The binding site on this bacterial NAD(P)-binding domain-containing protein poses a problem of mixed chemistry. Aromatic and aliphatic side chains lie beside charged ones and glycine-containing loops, so a partner has to cover nonpolar surface while accommodating the polar groups around it. The partner here is a 63-residue minibinder that presents two helices to the site. All the structures, and every gain, loss or tie reported for them, are computational estimates rather than measurements.

The target sequence is MNIAIVGAGVLGSIFGSLFSNNGFQVTLIEVIEERVRLIDREGLWMQWPDGERTHSRIAITSDVGKVGVRDLVIVAVKGYHTRTAIENALPMIGEDTLVLSVQNGLGNLEIIAETVGPERVVGGITAHSGMPVSMNEVRYVGGLGPLLVIGPYDGVSRPGFEKMVRLFKDVSLDVQPTDDINSVIWKKLLAN

The starting binder is MLDIEDLNEEEMKMFRALITEMAESLPEFLEDTDPDDPEELEEFLDYLYFMYQVFVREVRRMR

The two are predicted to dock like this:
């Protein structure tokens, strides 16, 4: 499964490192050119809760046109950049592509669905967090509960979604599917 | 558009969470963007509008 991650901030770096370290092909999409150059040259460092530090050689670019169609596009930008990010990501979105938001807040899935169609959209919620150490290093703080709770935006489980869940579980990522991602989003928002 | 006077206690908690999320996003937007750029400002307002629509949809689903 090949993955593009739109946004190489804290969450994009966490998921980029986790997926890359578990054998997925990952490309980061980043608009901050200094970050692109640094990660392209030196890779991405992750500090883990057990005190270990890992290094990942991850593809990164600001030029979406060079990437091509992906199996999964993960949206990890701040919510107010979602429309621009997903519109620019269209060249990576093919007939079988899923778009997963790991963003905080409300409204992101609706913006994405308006652009790519609701059937391609998967909502993702994590309580796991991190802190930036530098432009190419993140300290993963961790969190209580699963790495991700994921569910189809429209509540309809399709073969593509089921395959994605199975592939994540096959590499021991703690990903929990739900048929009601909306309730999970609201529960997190209300918990503050 | 919902009538705020008609929100019950649970719906009011959701409304406050919505307002808190909107309020937390503003300083980040101002730091990360040029708010005088009409496209950036319009995108931010669109984001706030979609957040409100999600709240309205959830209240209607619960009733």
């Amino acid at each position: 499964m090949n993955i593009a991650i739109v946004g190489a901030g804290v969450l994009g770096s966490i998921f980029g490192s986790l997926f890359s370290n578990n054998g997925f092909q990952v490309t980061l999409i980043e608009v901050i050119e200094e970050r692109v150059r640094l990660i392209d040259r030196e890779g991405l460092w992750m500090q883990w809760p057990d005190g270990e530090r890992t290094h990942s050689r991850i593809a990164i670019t600001s030029d979406v046109g060079k990437v091509g169609v992906r199996d999964l596009v993960i949206v990890a930008v701040k919510g107010y950049h979602t429309r621009t990010a997903i519109e620019n990501a269209l060249p990576m979105i093919g007939e079988d592509t899923l778009v997963l938001s790991v963003q905080n807040g409300l409204g992101n899935l609706e913006i994405i669905a308006e652009t790519v169609g609701p059937e391609r959209v998967v909502g993702g919620i994590t309580a796991h967090s991190g802190m930036p150490v530098s432009m190419n290093e993140v300290r993963y703080v961790g969190g209580l509960g699963p790495l991700l709770v994921i569910g189809p935006y429209d509540g309809v489980s399709r073969p593509g979604f089921e395959k994605m869940v199975r592939l994540f579980k096959d590499v021991s990522l703690d990903v929990q599917p739900t048929d009601d991602i909306n309730s999970v989003i609201w529960k997190k928002l209300l918990a503050n | 558009m919902l009538d705020i006077e008609d929100l019950n206690e649970e719906e009011m908690k959701m409304f406050r969470a919505l307002i808190t999320e909107m309020a937390e996003s503003l300083p980040e937007f101002l730091e990360d963007t040029d708010p005088d750029d009409p496209e950036e400002l319009e995108e931010f307002l669109d984001y706030l509008y979609f957040m409100y629509q999600v709240f309205v949809r959830e209240v209607r689903r619960m009733r």

In the starting model, the binder's first helix runs from target L189 and L190 to K78 and Y80. Its second helix runs from target Y80 and H81, across the loop containing L106, to N182 and W186. Each step is compared with the working design, the best one found up to that point.

The first step is E58Q in the binder's second helix, where the glutamate hydrogen-bonds to target N182 and lies against W186. The E58Q variant is predicted to bind about as strongly, and the working design stays as it is. Glutamine keeps both interactions, which suggests that the negative charge is dispensable. Nearby, binder R57 loses its hydrogen bond to target Y153, while farther off binder E40 gains one to H81.

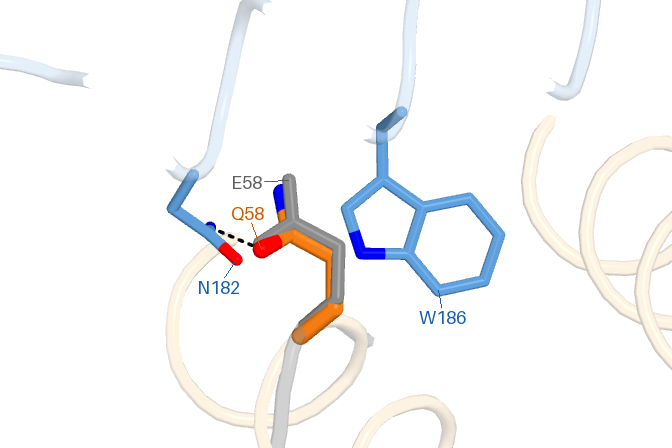
E58Q beside target N182 and W186, with the old side chain in gray, the new one in orange and target residues in blue. In every panel, a dashed line is a polar contact in that particular model; the description keeps to bonds found in a majority of the models.

Next is M51W, replacing a second-helix methionine that rests on target L106. Should this substitution be made, recognition of the target is predicted to deteriorate sharply, so the methionine stays. The variant has no reliable bound arrangement from which to read contacts. A plausible explanation is that a rigid indole cannot fit where the slender, flexible methionine meets the loop.

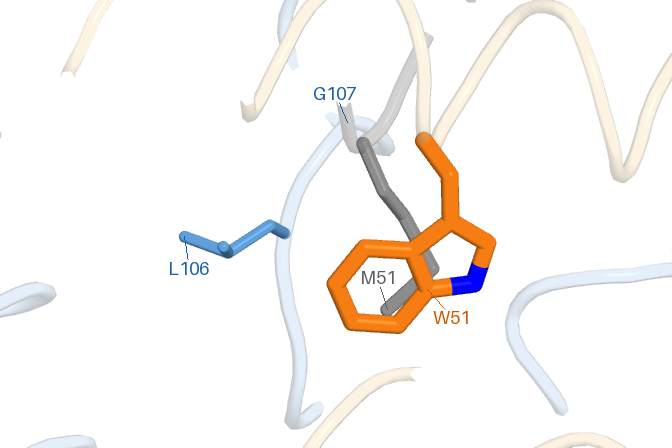
M51W, with the variant laid onto the earlier design's pose, near target L106 and G107.

R61M changes an arginine near the end of the second helix that only grazes target N182 and S183. Bearing R61M, the binder is expected to bind with essentially unchanged strength, and the substitution is not adopted. Methionine finds no lasting contact, so this position seems peripheral to the interface.

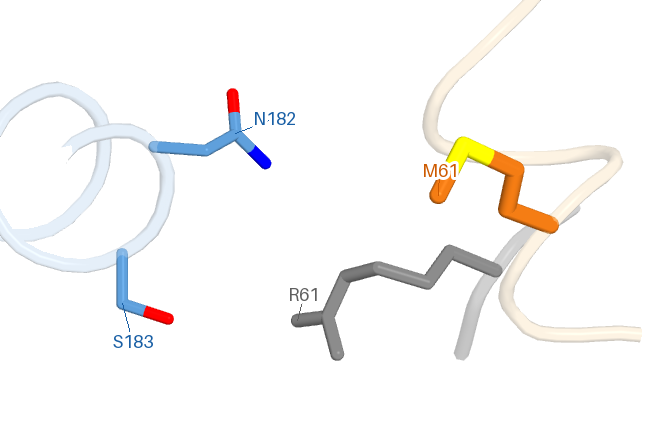
R61M near target N182 and S183.

E58V returns to the glutamate that touches target N182 and W186. The E58V variant is predicted to bind less strongly and is set aside. Valine still meets W186 but cannot hydrogen-bond to N182, and binder M14 and E28 lose their packing against L190 and Y80, respectively. The R57 bond to Y153 goes too, but it also went with glutamine at no evident cost. The comparison suggests that position 58 prefers a long polar side chain, although valine's poor fit to helical geometry may also contribute.

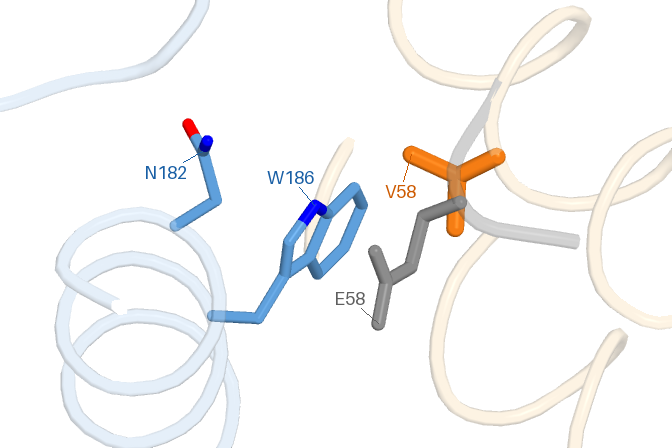
E58V beside target N182 and W186.

M51P puts proline in place of the methionine on target L106. Should it be made, predicted recognition deteriorates, and the working design again keeps M51. Proline still touches L106, but contacts elsewhere suffer: binder F44 leaves target Y80, E28 loses its bond to the Y80 backbone, and E43 leaves H81. Proline lacks a backbone NH and may distort the helix. Together with the tryptophan result, this points to a position that needs moderate bulk and a regular helical backbone.

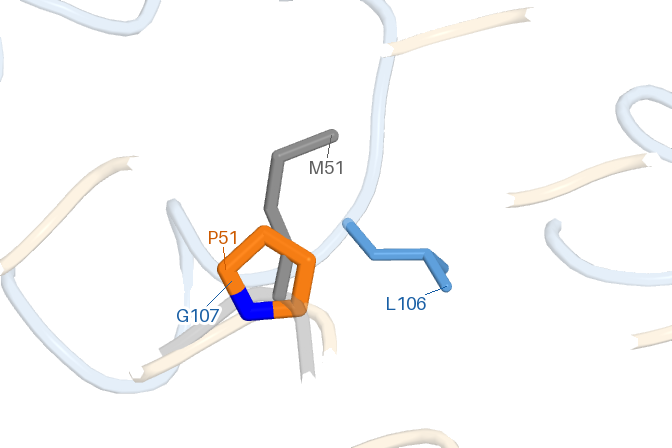
M51P near target L106 and G107.

In the first helix, K13Y replaces a lysine that just brushes target L190. With this substitution, the binder's computed affinity is about the same, so lysine remains. The tyrosine lies against L190 and hydrogen-bonds to its backbone. Why these additions bring no benefit is unclear, though contacts at an exposed rim may do little more than replace water.

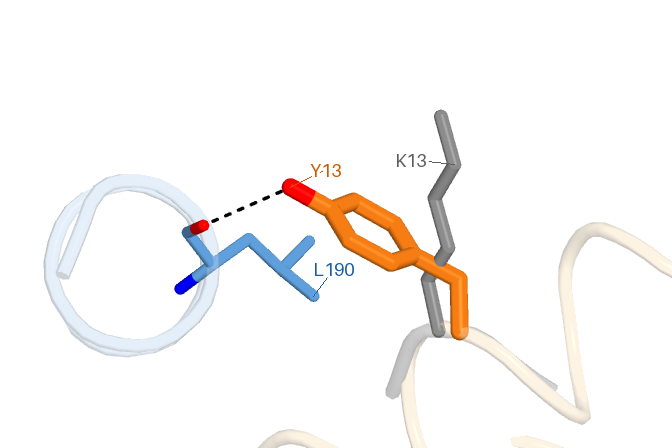
K13Y beside target L190.

Y47H alters the second-helix tyrosine that sits on target G79 and Y80. The Y47H variant is expected to bind about as strongly and is not carried forward. Histidine preserves that packing and adds a hydrogen bond to the G79 backbone, while binder R57 loses its bond to Y153. A smaller ring apparently covers this patch adequately.

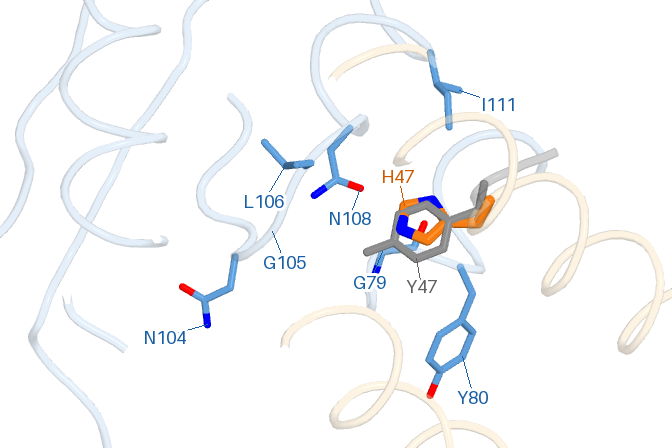
Y47H at target G79 and Y80, with the N104 to L106 stretch, N108 and I111 nearby.

One helical turn along, F50S replaces a phenylalanine lying across target E110, I111 and E114. Should F50S be made, recognition is predicted to improve, and this variant becomes the working design. Serine keeps the I111 contact, settles against G107 and hydrogen-bonds to its backbone. Elsewhere, binder D32 now packs against Y80. The phenyl ring was probably a poor match for a surface flanked by glutamates, whereas a small hydroxyl-bearing side chain can nestle against the main chain that glycine leaves accessible.

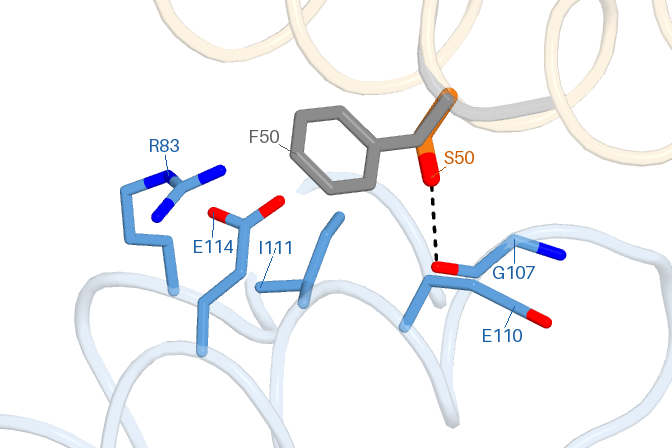
F50S among target R83, G107, E110, I111 and E114.

On this new background, L18K changes a first-helix leucine that makes only glancing contact with target L106. Bearing L18K, the binder is predicted to bind far less strongly, and the leucine is retained. No dependable complex emerges for the variant, and so faint an original contact hardly explains the loss. L18 may help hold the binder's helices together, or lysine may bring a charge into nonpolar surroundings where it has no partner.

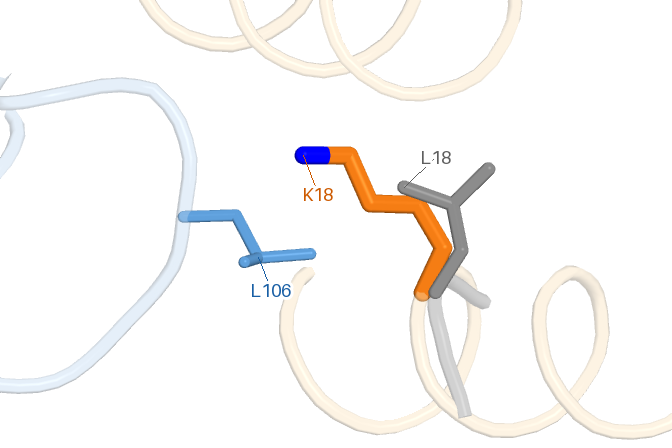
L18K near target L106.

F44A trims a second-helix phenylalanine that presses against target Y80. The F44A variant is computed to bind much less strongly and is discarded. Alanine makes no persistent contact with the target, and new packing by binder E28, E43 and Y47 does not compensate. The phenyl ring likely forms an essential part of the nonpolar seat for Y80, which a methyl group is too short to supply.

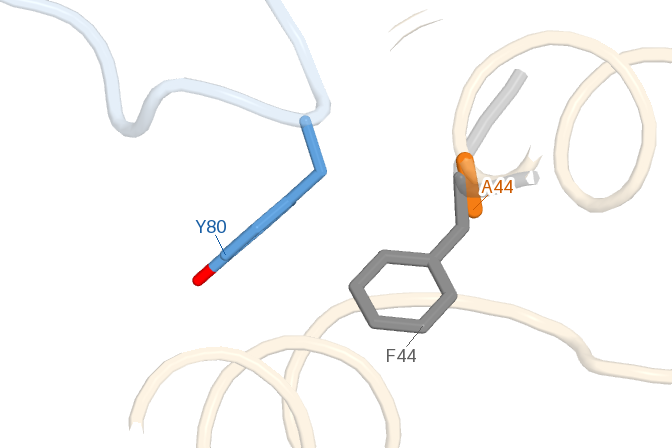
F44A beside target Y80.

Y47L revisits the tyrosine on target G79 and Y80, now with S50 in place. Should it be made, recognition is expected to continue much as before, so the working design keeps tyrosine. Leucine covers the same residues and also reaches I111, while binder E43 picks up packing against R83. Aromaticity thus appears optional at position 47, provided the patch stays covered.

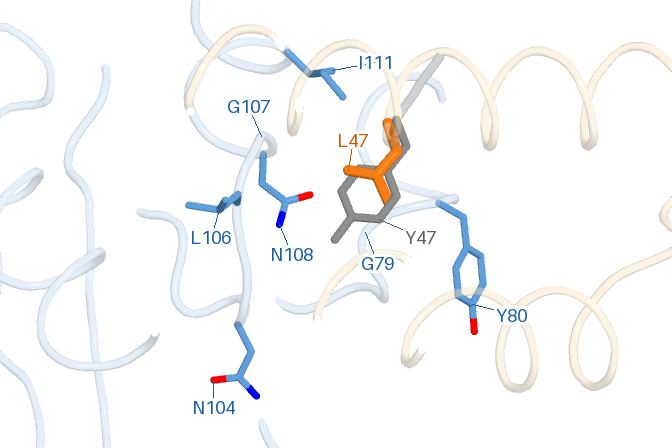
Y47L at target G79 and Y80, with L106, G107 and I111 among the neighbors.

E43G removes a second-helix side chain that lies against target Y80 and H81 and hydrogen-bonds to T84, including its backbone. Bearing E43G, the binder is predicted to bind more strongly, and the substitution joins F50S in the working design. Glycine itself scarcely reaches Y80, but its neighbors adjust: binder T33 packs against Y80, E40 hydrogen-bonds to H81, and D46 packs against R83. Binder E28 gives up its bond to the Y80 backbone. The glutamate may have crowded this corner or been costly to strip of water, enough to outweigh both its hydrogen bonds and glycine's usual penalty in a helix.

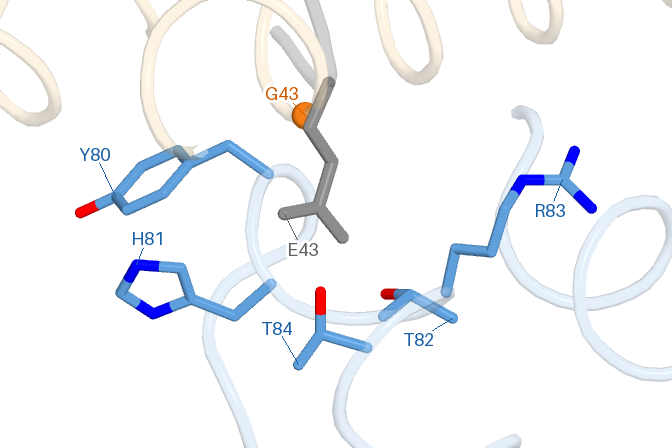
E43G beside the target stretch from Y80 to T84.

V54A shortens a second-helix valine that, in the working design, touches target E110. The V54A variant is predicted to bind about as strongly, and valine stays. Alanine contacts both L106 and E110. Binder R57 loses its salt bridge to E110 and E58 its bond to N182, but R57 gains packing on Y153 and R61 pairs with target D180. These exchanges may offset one another, and they caution against treating the N182 hydrogen bond as indispensable.

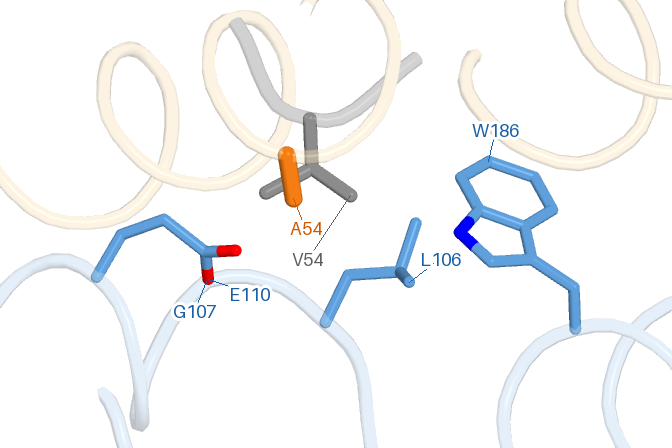
V54A among target L106, G107, E110 and W186.

At the end of the first helix, D32E lengthens an aspartate that both hydrogen-bonds to target Y80 and packs against it. Should D32E be made, modelled recognition is essentially unaltered, and it is not taken up. Glutamate keeps the hydrogen bond but loses the packing, suggesting that either reach will serve for the carboxylate.

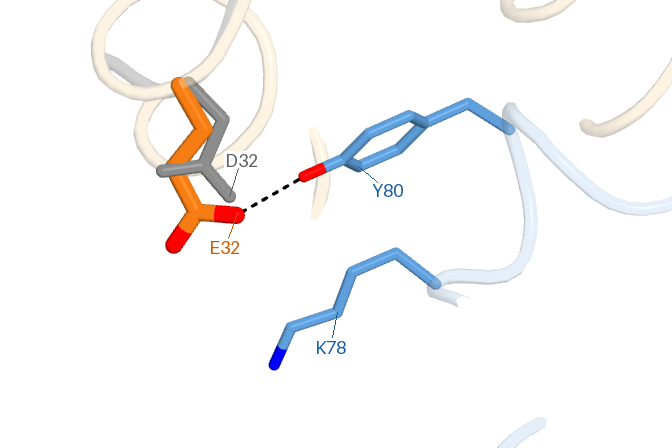
D32E near target K78 and Y80.

Y47L is then tried with both G43 and S50 present, the tyrosine still resting on target G79 and Y80. Bearing this substitution, the binder again has about the same predicted strength, and the working design is unchanged. Leucine keeps those contacts, this time without reaching I111, and binder E21 slips away from G105. The tolerance at position 47 appears to survive the nearby change to glycine.

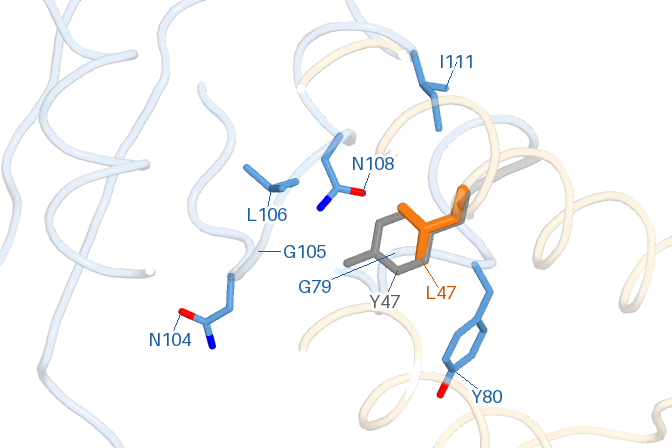
Y47L at target G79 and Y80, with N104, G105, L106, N108 and I111 nearby.

The best design overall is E43G+F50S, which has a confidently modelled interface and is predicted to bind far more strongly than the starting binder.

Its sequence is MLDIEDLNEEEMKMFRALITEMAESLPEFLEDTDPDDPEELEGFLDYLYSMYQVFVREVRRMR

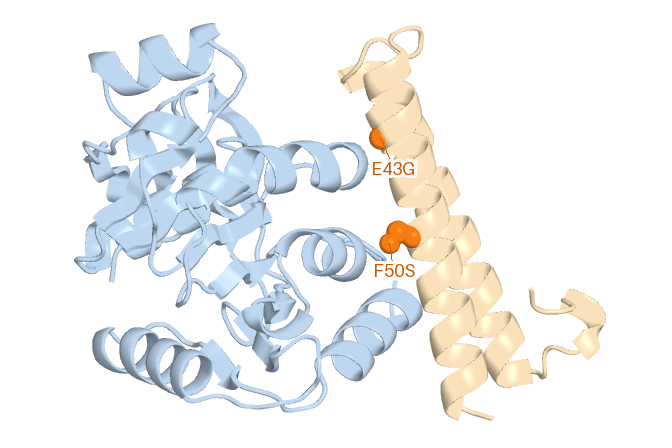
The whole final complex, with the target in pale blue, the binder in pale orange and the changes from the start, E43G and F50S, as orange spheres.

For this target, the predictions favor a binder that surrounds Y80 and fits closely against the loop bearing L106 and G107. Binder position 44 wants a large nonpolar side chain such as phenylalanine, supported by tyrosine, histidine or leucine at 47 and either acidic residue at 32. Methionine at 51 and leucine at 18 are worth keeping near target L106. Small residues are favored where the second helix approaches the target: glycine at 43 beside Y80, and serine at 50 to reach the G107 backbone. Position 58 suits a long polar side chain, charged or neutral, against N182 and W186. Binder M14 and F55 on W186, A17 and E21 on L189, F29 on Y80, and the salt bridges from E28, D46 and R57 to target K78, R83 and E110 complete the modelled interface, though none of these positions was varied.

The predictions argue against tryptophan or proline at 51, lysine at 18, alanine at 44 and valine at 58, while the substitutions tried at 13, 54 and 61 make little difference. Added contacts alone are a poor guide here: the favored pattern keeps the nonpolar anchors and removes bulk where the target seems to leave little room.